# Substitutions in a helical minibinder for L-2,4-diaminobutyric acid acetyltransferase

The starting design is a 66-residue minibinder that lays three helices against L-2,4-diaminobutyric acid acetyltransferase from Gammaproteobacteria.

Target: MRKEKSDTIIREPRLRDSAPLHDLVRRVPPLAENSIYCNLLHCSHFSETCAVAESEGELVAFVTGYLHPKQPNTYFLWQIGVHEHGRGQGLAIRMIQHILARPHCGHVTALEATVSSSNTASRAMFESVAKAEDAQFDLYHAYYPAEVFGTENTITEDRLRIHPLSTPRSFR

Starting binder: DDDDEEEYERMLKEAEEQAEYALEEAKKNNDPYIFLEEAERLANKYPKYKQYVYIPFLFAAQKAKQ

Predicted starting complex, target first:
């Protein structure tokens, strides 16, 4: 079903989205660039836990992530970006909700992510997700997480948790 | 439960080792699809943990940025 405000479509990525996703990430600073191998994985083996937003044949937003290996009911959001052309449509919240509603994510009751302590825009976006899900937002100040994730930034990464998430619903 | 945890740990260790190997092979051959094929092969070996096999491959791919 099309959104009344625009023709933007949210869907799983496909392998052929690997190059467009690579280009999109480069256009949404300050996100760290991913290697081609990361993009191939997100658009293939991780496609059920990722989303892209497409408008007029162009990718304008994305979410990448996976099911947390040590926390069985937790979705870990790896990266999220909304290009300028996709702003003003609630795409971040819509993409996350699209992922959480999938049968593959039917057991998920929490979302976690890391965010740079200085990235207030991303933190505000996740707070908006928590409000949309009527969930609690917890923020944990973590030292030296950059070394764990291999990022290039030297700034302390915070960990956030949004919980409890409602039971996902089928849209079909 | 102990059997499940032992299989998960074996899978995790093998995935970490095979991801590094697969990345090197993909670079040597200039064929990034080798990396995907090795991830899928290992996922098929551990079907109970299929969604978790790919995570060590993602971290290996992230570290490949130098």
């Amino acid at each position: 079903m099309r959104k009344e405000k625009s023709d933007t479509i949210i869907r799983e990525p496909r392998l052929r989205d690997s190059a467009p996703l690579h280009d999109l990430v480069r256009r949404v600073p300050p996100l760290a660039e991913n290697s081609i191998y990361c993009n191939l994985l997100h658009c293939s083996h991780f496609s059920e836990t990722c989303a892209v937003a497409e408008s007029e044949g162009e990718l304008v937003a994305f979410v990448t992530g996976y099911l947390h290996p040590k926390q069985p009911n937790t979705y870990f959001l790896w990266q999220i970006g909304v290009h300028e052309h996709g702003r003003g449509q609630g795409l971040a919240i819509r993409m996350i909700q699209h992922i959480l509603a999938r049968p593959h994510c039917g057991h998920v009751t929490a979302l976690e992510a890391t965010v740079s302590s200085s990235n207030t825009a991303s933190r505000a976006m996740f707070e908006s997700v928590a409000k949309a899900e009527d969930a609690q937002f917890d923020l944990y100040h973590a030292y030296y997480p950059a070394e764990v994730f291999g990022t290039e930034n030297t700034i302390t990464e915070d960990r956030l948790r949004i919980h409890p998430l409602s039971t996902p619903r089928s849209f079909r | 439960d102990d059997d499940d945890e032992e299989e998960y740990e074996r899978m995790l260790k093998e995935a970490e080792e095979q991801a590094e190997y697969a990345l090197e092979e993909a670079k040597k051959n200039n064929d990034p699809y080798i990396f995907l094929e090795e991830a899928e092969r290992l996922a098929n070996k551990y079907p109970k943990y299929k969604q978790y096999v790919y995570i060590p491959f993602l971290f290996a791919a992230q570290k490949a940025k130098q």

Binder residues L23, A26 and K27 of helix 1, with P32 and F35 of helix 2, surround target Y37. Helix 2 also sets L36 against target L40 and L41. Helix 3 runs from target P69 to S35, placing L58 among target C38, L41, H42, F46, Y66 and W78.

Every structure and outcome here comes from computation, and none from experiment. Each design is built on and compared with the reference, the best design so far. Substitutions always refer to the binder.

## Design 1: P32->E and L58->R

Are P32->E and L58->R together positive, negative or null for predicted affinity?

Result: Strongly negative, most likely.

The variant has no reliable placement on the target. In the reference, P32 touches target Y37 and L58 fills a largely nonpolar pocket. Burying a charge is costly, which makes arginine a suspect, though the glutamate could also contribute.

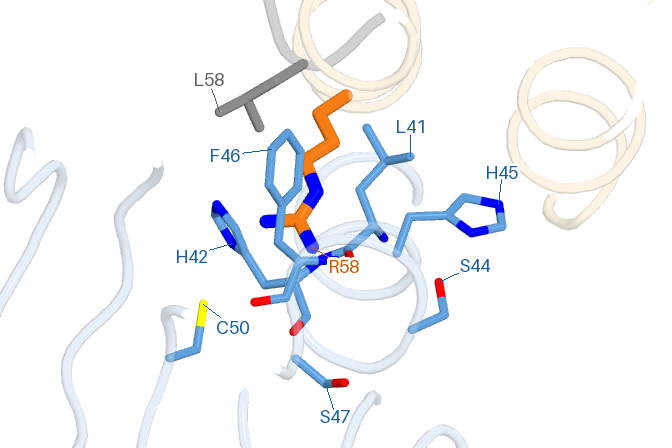
L58->R is laid onto the earlier pose near target L41, H42 and F46, with the old side chain gray, the new one orange and target residues blue. Dashes in these pictures mark polar contacts in a single prediction; the text follows the consensus of the predictions, so the two can differ.

## Design 2: A61->G

Is A61->G a gain, a loss or neutral for modelled binding?

Result: A gain.

Glycine keeps the backbone hydrogen bond to target S35 but gives up alanine's packing on Y37 and C38. Elsewhere, binder Y54 gains a hydrogen bond to target H45, F59 reaches target W78 and A64 reaches target Y37. Binder L36 loses its backbone hydrogen bond to H45, and F57 its packing on target L41. The benefit may lie in this resettling more than in glycine itself. This design becomes the reference.

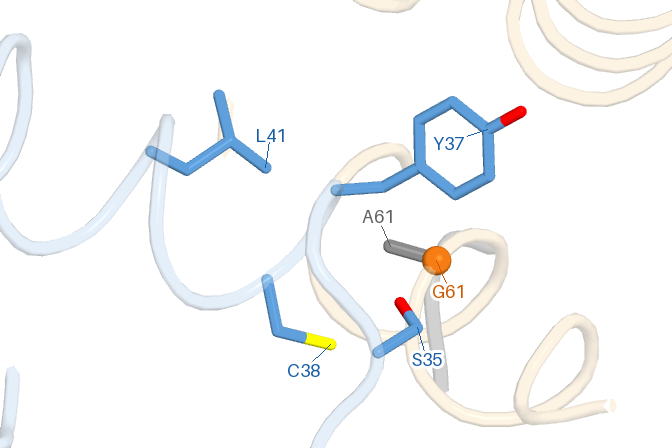
A61->G is shown beside target S35, Y37 and C38.

## Design 3: F59->L and Q62->H

Is predicted binding lower or higher after F59->L and Q62->H?

Result: Much lower.

Both original residues rest on target W78, and the variant finds no convincing binding mode. Shrinking one side chain and stiffening the other may spoil the fit around the tryptophan, but their effects cannot be separated. The reference stays.

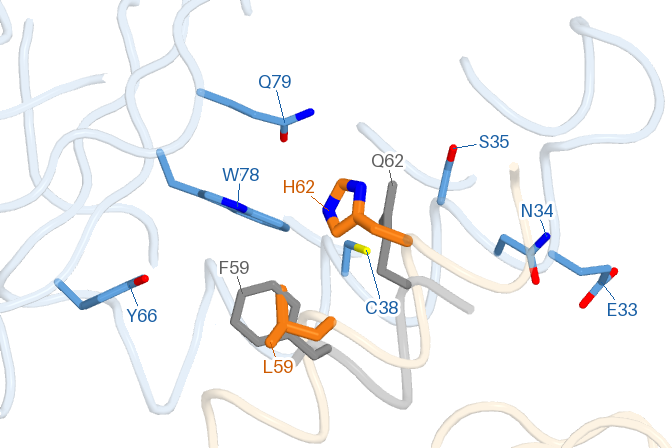
Q62->H and F59->L are shown near target Y66 and W78.

## Design 4: L58->I

Claim: the L58->I variant and the reference are predicted to bind about equally. True or false?

Result: False; the variant is predicted to bind far worse.

The complex no longer assembles with confidence. Isoleucine matches leucine in size and greasiness but branches nearer the backbone, so the pocket between target L41, F46 and W78 appears to select for shape. L58 is kept.

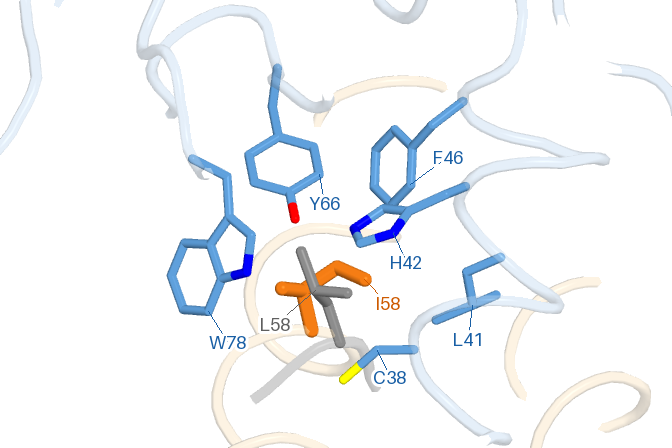
L58->I is shown among target C38, L41, H42, F46, Y66 and W78.

## Design 5: L36->F

Would L36->F likely compromise the binder's modelled hold?

Result: Yes, severely.

L36 lies against L40 and L41 on a target helix, and with phenylalanine no dependable pose emerges. A rigid ring may fit poorly between the helices. The substitution is dropped.

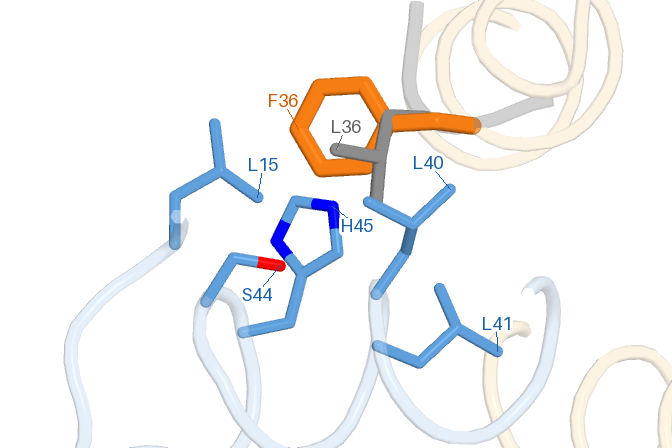
L36->F is shown near target L40, L41 and H45.

## Design 6: K65->F

Would K65->F disrupt predicted binding?

Result: Yes, predicted binding weakens.

Phenylalanine still touches the target loop of E33, N34 and S35, but cannot form lysine's salt bridge to E33. Binder A64 also slips off target Y37. A bulky ring may suit this polar loop poorly, and the reference stays.

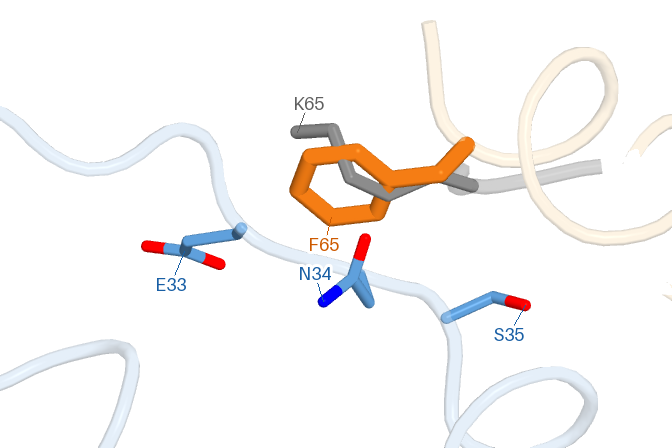
K65->F is shown against target E33, N34 and S35.

## Design 7: A26->M and K65->I

Rate A26->M with K65->I as positive, negative or null for computed affinity.

Result: Very negative, most likely.

No trustworthy complex is obtained. A26 sits against target Y37, where methionine may be too long, and isoleucine removes the charge that pairs with target E33. Neither can be blamed alone, and neither is kept.

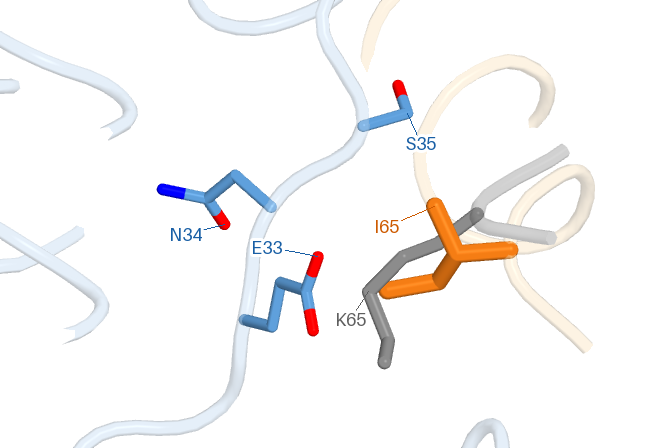
K65->I is shown by target E33, N34 and S35.

## Design 8: I55->S and L58->V

Label I55->S with L58->V as gain, loss or neutral for predicted binding.

Result: A large loss.

The binder's position becomes uncertain. In the reference, I55 covers target F46, Y66 and P69, next to the L58 pocket. Both replacements remove nonpolar bulk and probably leave this surface underfilled. Valine also shares the early branching of isoleucine in design 4. Both are discarded.

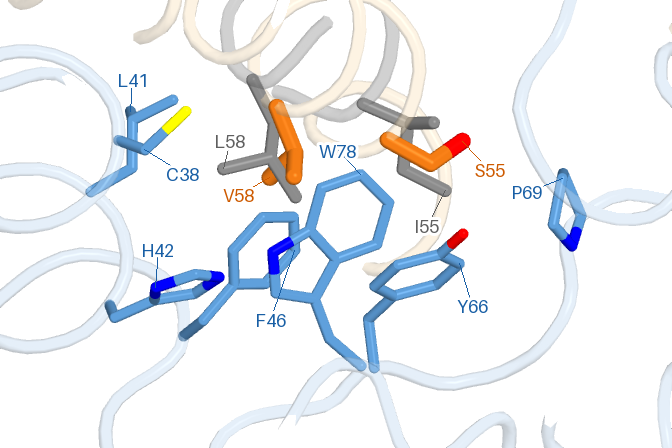
L58->V and I55->S are shown near target F46, Y66, P69 and W78.

## Design 9: F35->Y and L36->Y

Do F35->Y and L36->Y make modelled binding lower or higher?

Result: Lower.

Binder Y35 keeps target Y37 but loses L41. Binder Y36 leaves target L40 and L41 for S44 and H45, making a backbone hydrogen bond to H45. That bond apparently does not repay the lost cover on the target's leucines. The reference stays.

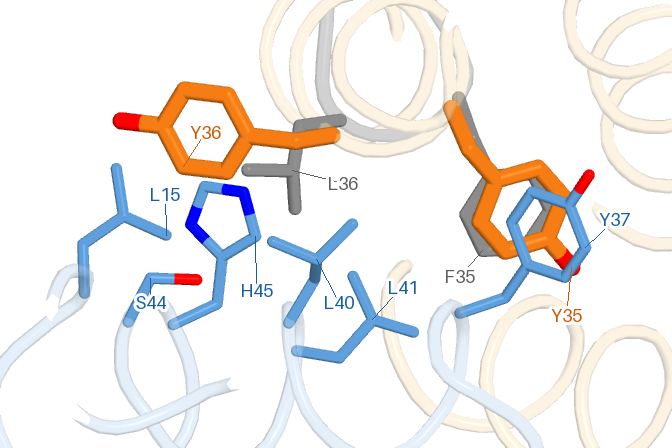
L36->Y and F35->Y are shown near target Y37, L40, L41, S44 and H45.

## Design 10: Y52->F

True or false: Y52->F leaves predicted binding about equal to that of the reference.

Result: False; the variant is predicted to bind better.

Either ring packs on target P69, so the contacts do not explain the difference. Possibly the hydroxyl costs some desolvation and gains nothing beside the proline. F52 is carried forward.

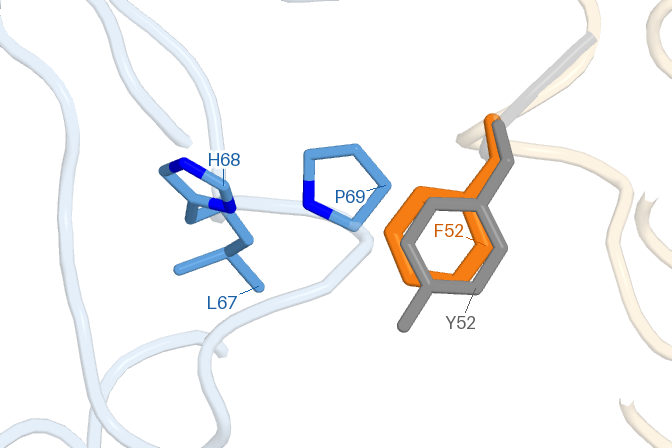
Y52->F is shown beside target L67, H68 and P69.

## Design 11: F59->H and K65->V

Would F59->H with K65->V likely compromise the binder's hold?

Result: Unlikely; the hold is predicted to tighten.

Histidine keeps the contact with target W78. By now K65 only grazes target E33 and S35, so there is no steady salt bridge to lose, and compact valine settles against E33, N34 and S35. Either substitution could supply the benefit, and both enter the reference.

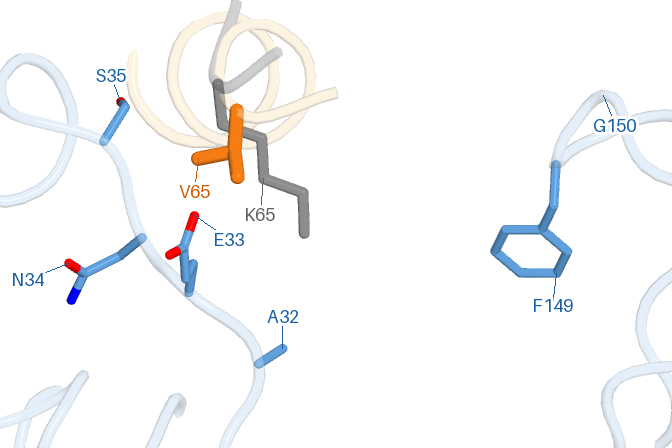
K65->V is shown against target E33, N34 and S35.

## Design 12: E9->D

Would E9->D disturb modelled binding?

Result: No, it looks essentially unchanged in the model.

E9, in helix 1, forms a salt bridge with target K70, while the shorter aspartate makes no lasting contact. This ion pair seems to be worth little, perhaps because water competes for it. E9 stays.

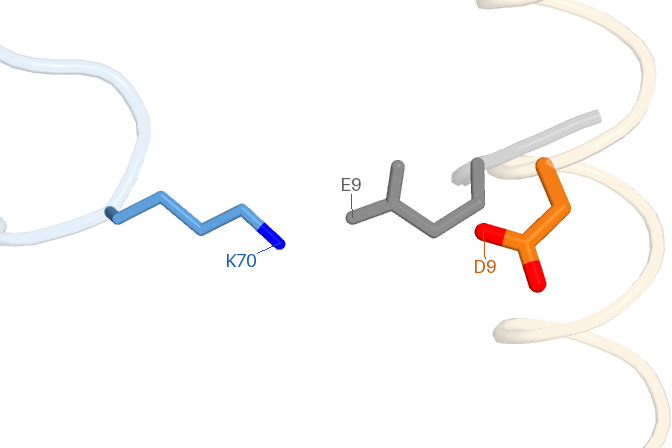
E9->D is shown near target K70.

## Design 13: L36->A

Is L36->A positive, negative or null for predicted affinity?

Result: Sharply negative, most likely.

L36 now only brushes target L15, L41, S44 and H45, yet alanine leaves no credible pose. Such light contacts do not account for the loss. Since larger rings also fare badly, leucine may be the size that supports local packing, possibly within the binder. It is retained.

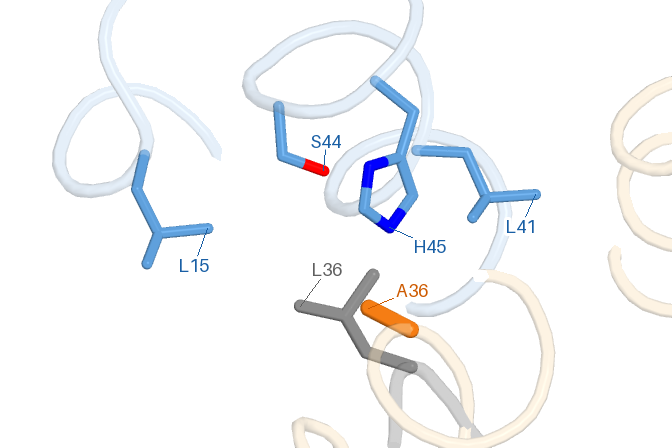
L36->A is shown near target L15, L41, S44 and H45.

## Design 14: E5->A and Y33->F

Do E5->A and Y33->F amount to a gain, a loss or no change in computed binding?

Result: A loss.

Alanine removes a salt bridge to target K70, and binder Y8 also leaves that lysine. Binder F33 keeps target L40 and adds L15. The loosening around K70 may outweigh the added packing, although the missing hydroxyl could matter too. Neither is kept.

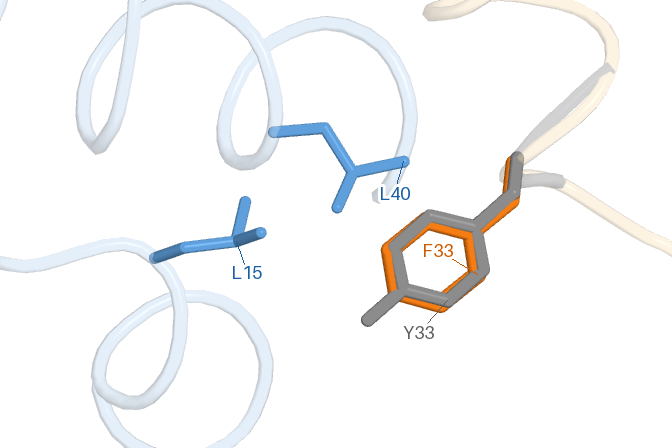
Y33->F is shown beside target L15 and L40.

## Design 15: L23->I

Is binding expected to be lower or higher after L23->I?

Result: Higher.

Both isomers pack on target Y37, so the contacts offer no explanation. Isoleucine may meet the ring at a better angle. I23 joins the reference.

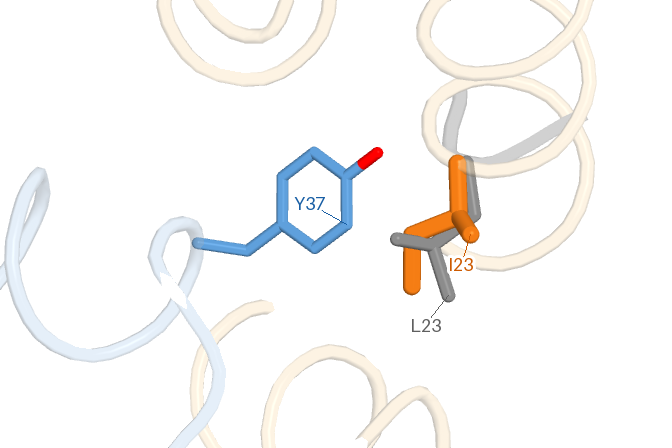
L23->I is shown against target Y37.

## Design 16: I55->V and P56->I

Claim: the variant with I55->V and P56->I is predicted to bind about as well as the reference. True or false?

Result: False; its predicted binding is better.

Valine keeps target F46, Y66 and P69 and adds F149. I56 also packs on F149, whereas proline had no stable contact. Binder Q51 now touches target P69 and hydrogen bonds to the target's L67 backbone, and binder F52 reaches target K70. The wider nonpolar patch plausibly helps, as may removing a proline from helix 3. The pair shares the credit and is carried forward.

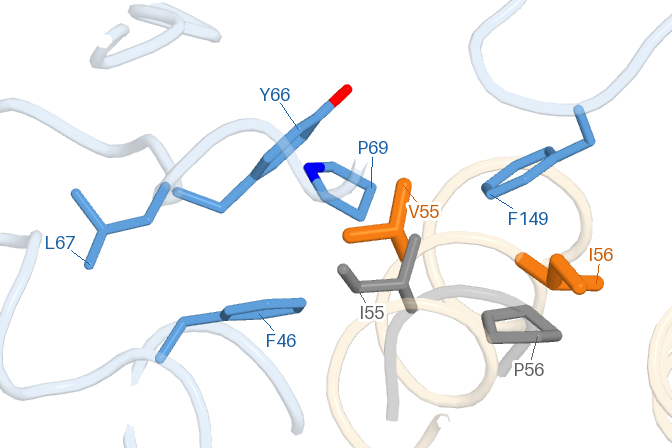
I55->V and P56->I are shown near target F46, Y66, P69 and F149.

## Design 17: I23->L and Y54->H

Are I23->L and Y54->H likely to compromise the predicted hold?

Result: Yes, probably.

L23 still touches target Y37. H54 packs on target H45 and F46 but lacks tyrosine's hydrogen bond to H45. Binder E40 also leaves H45, while binder L36 reaches it and P32 reaches target L40. The lost bond may matter, but undoing design 15 could itself explain the decline. The reference stays.

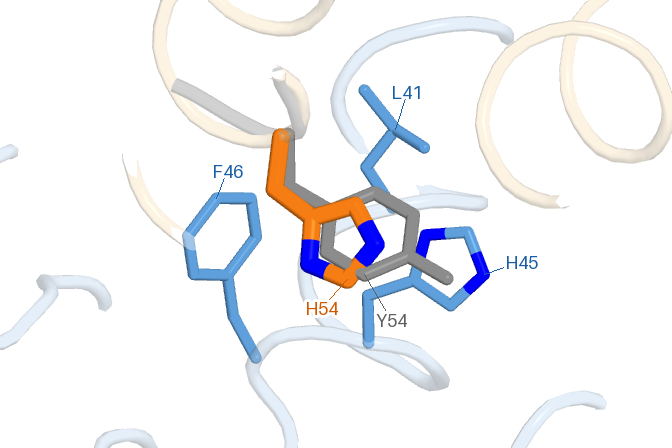
Y54->H is shown beside target L41, H45 and F46.

## Design 18: G61->A

Would G61->A disrupt computed binding?

Result: No, binding is predicted to stay about the same.

Alanine keeps the backbone hydrogen bond to target S35 and regains Y37 and C38, while binder A64 loses target Y37. These changes may cancel. Glycine's advantage in design 2 thus seems to depend on the surrounding sequence. G61 stays.

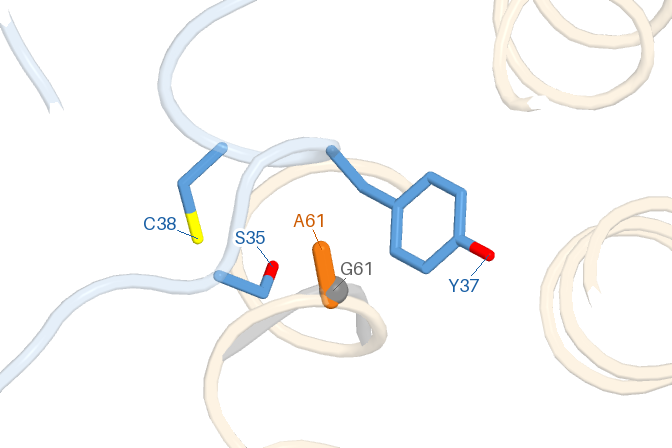
G61->A is shown beside target S35, Y37 and C38.

## Design 19: F57->T

Rate F57->T as positive, negative or null for modelled affinity.

Result: Negative, most likely.

Both residues make only glancing contact with target L41, so the interface does not explain the loss. Phenylalanine may brace the binder's own helices, and threonine is a poorer helix former. F57 is kept.

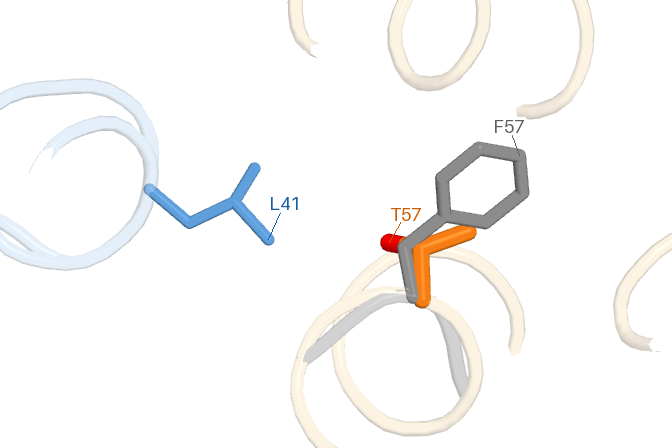
F57->T is shown near target L41.

## The final design

The best overall is design 16, which combines L23->I, Y52->F, I55->V, P56->I, F59->H, A61->G and K65->V. It is predicted to bind far better than the starting design, with a confidently modelled interface.

Final binder: DDDDEEEYERMLKEAEEQAEYAIEEAKKNNDPYIFLEEAERLANKYPKYKQFVYVIFLHAGQKAVQ

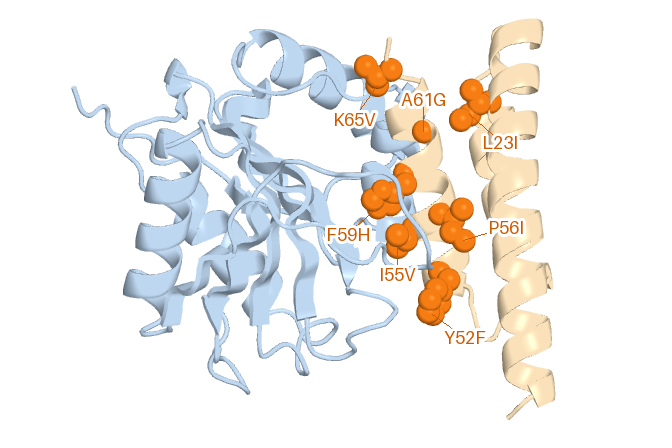
The final complex is shown with the target pale blue, the binder pale orange and the side chains that differ from the start as orange spheres.

## What the target wants from a binder

The predictions favor leucine at binder position 58, in the pocket formed by target C38, L41, H42, F46, Y66 and W78. Even its isomer is poorly tolerated. Beside it, they favor nonpolar F52, V55 and I56 over target P69 and F149. Target Y37 is best served by nonpolar neighbors, including binder I23, A26, P32 and F35.

Polar groups in the favored design have specific partners: binder Y54 and E40 hydrogen bond to target H45, H59 to target Y66, and Q51 to the target's L67 backbone. Binder H59 and Q62 also cover target W78. A small residue at 61, glycine or alanine, keeps the backbone bond to target S35, and compact V65 lies along the adjoining loop.

The predictions argue against aromatic rings or alanine at 36, threonine at 57 and phenylalanine at 65. Charge or early branching at 58 and serine at 55 also look unfavorable, though only isoleucine at 58 is tested alone. Binder L36 and F57 are worth keeping even though they touch the target only lightly.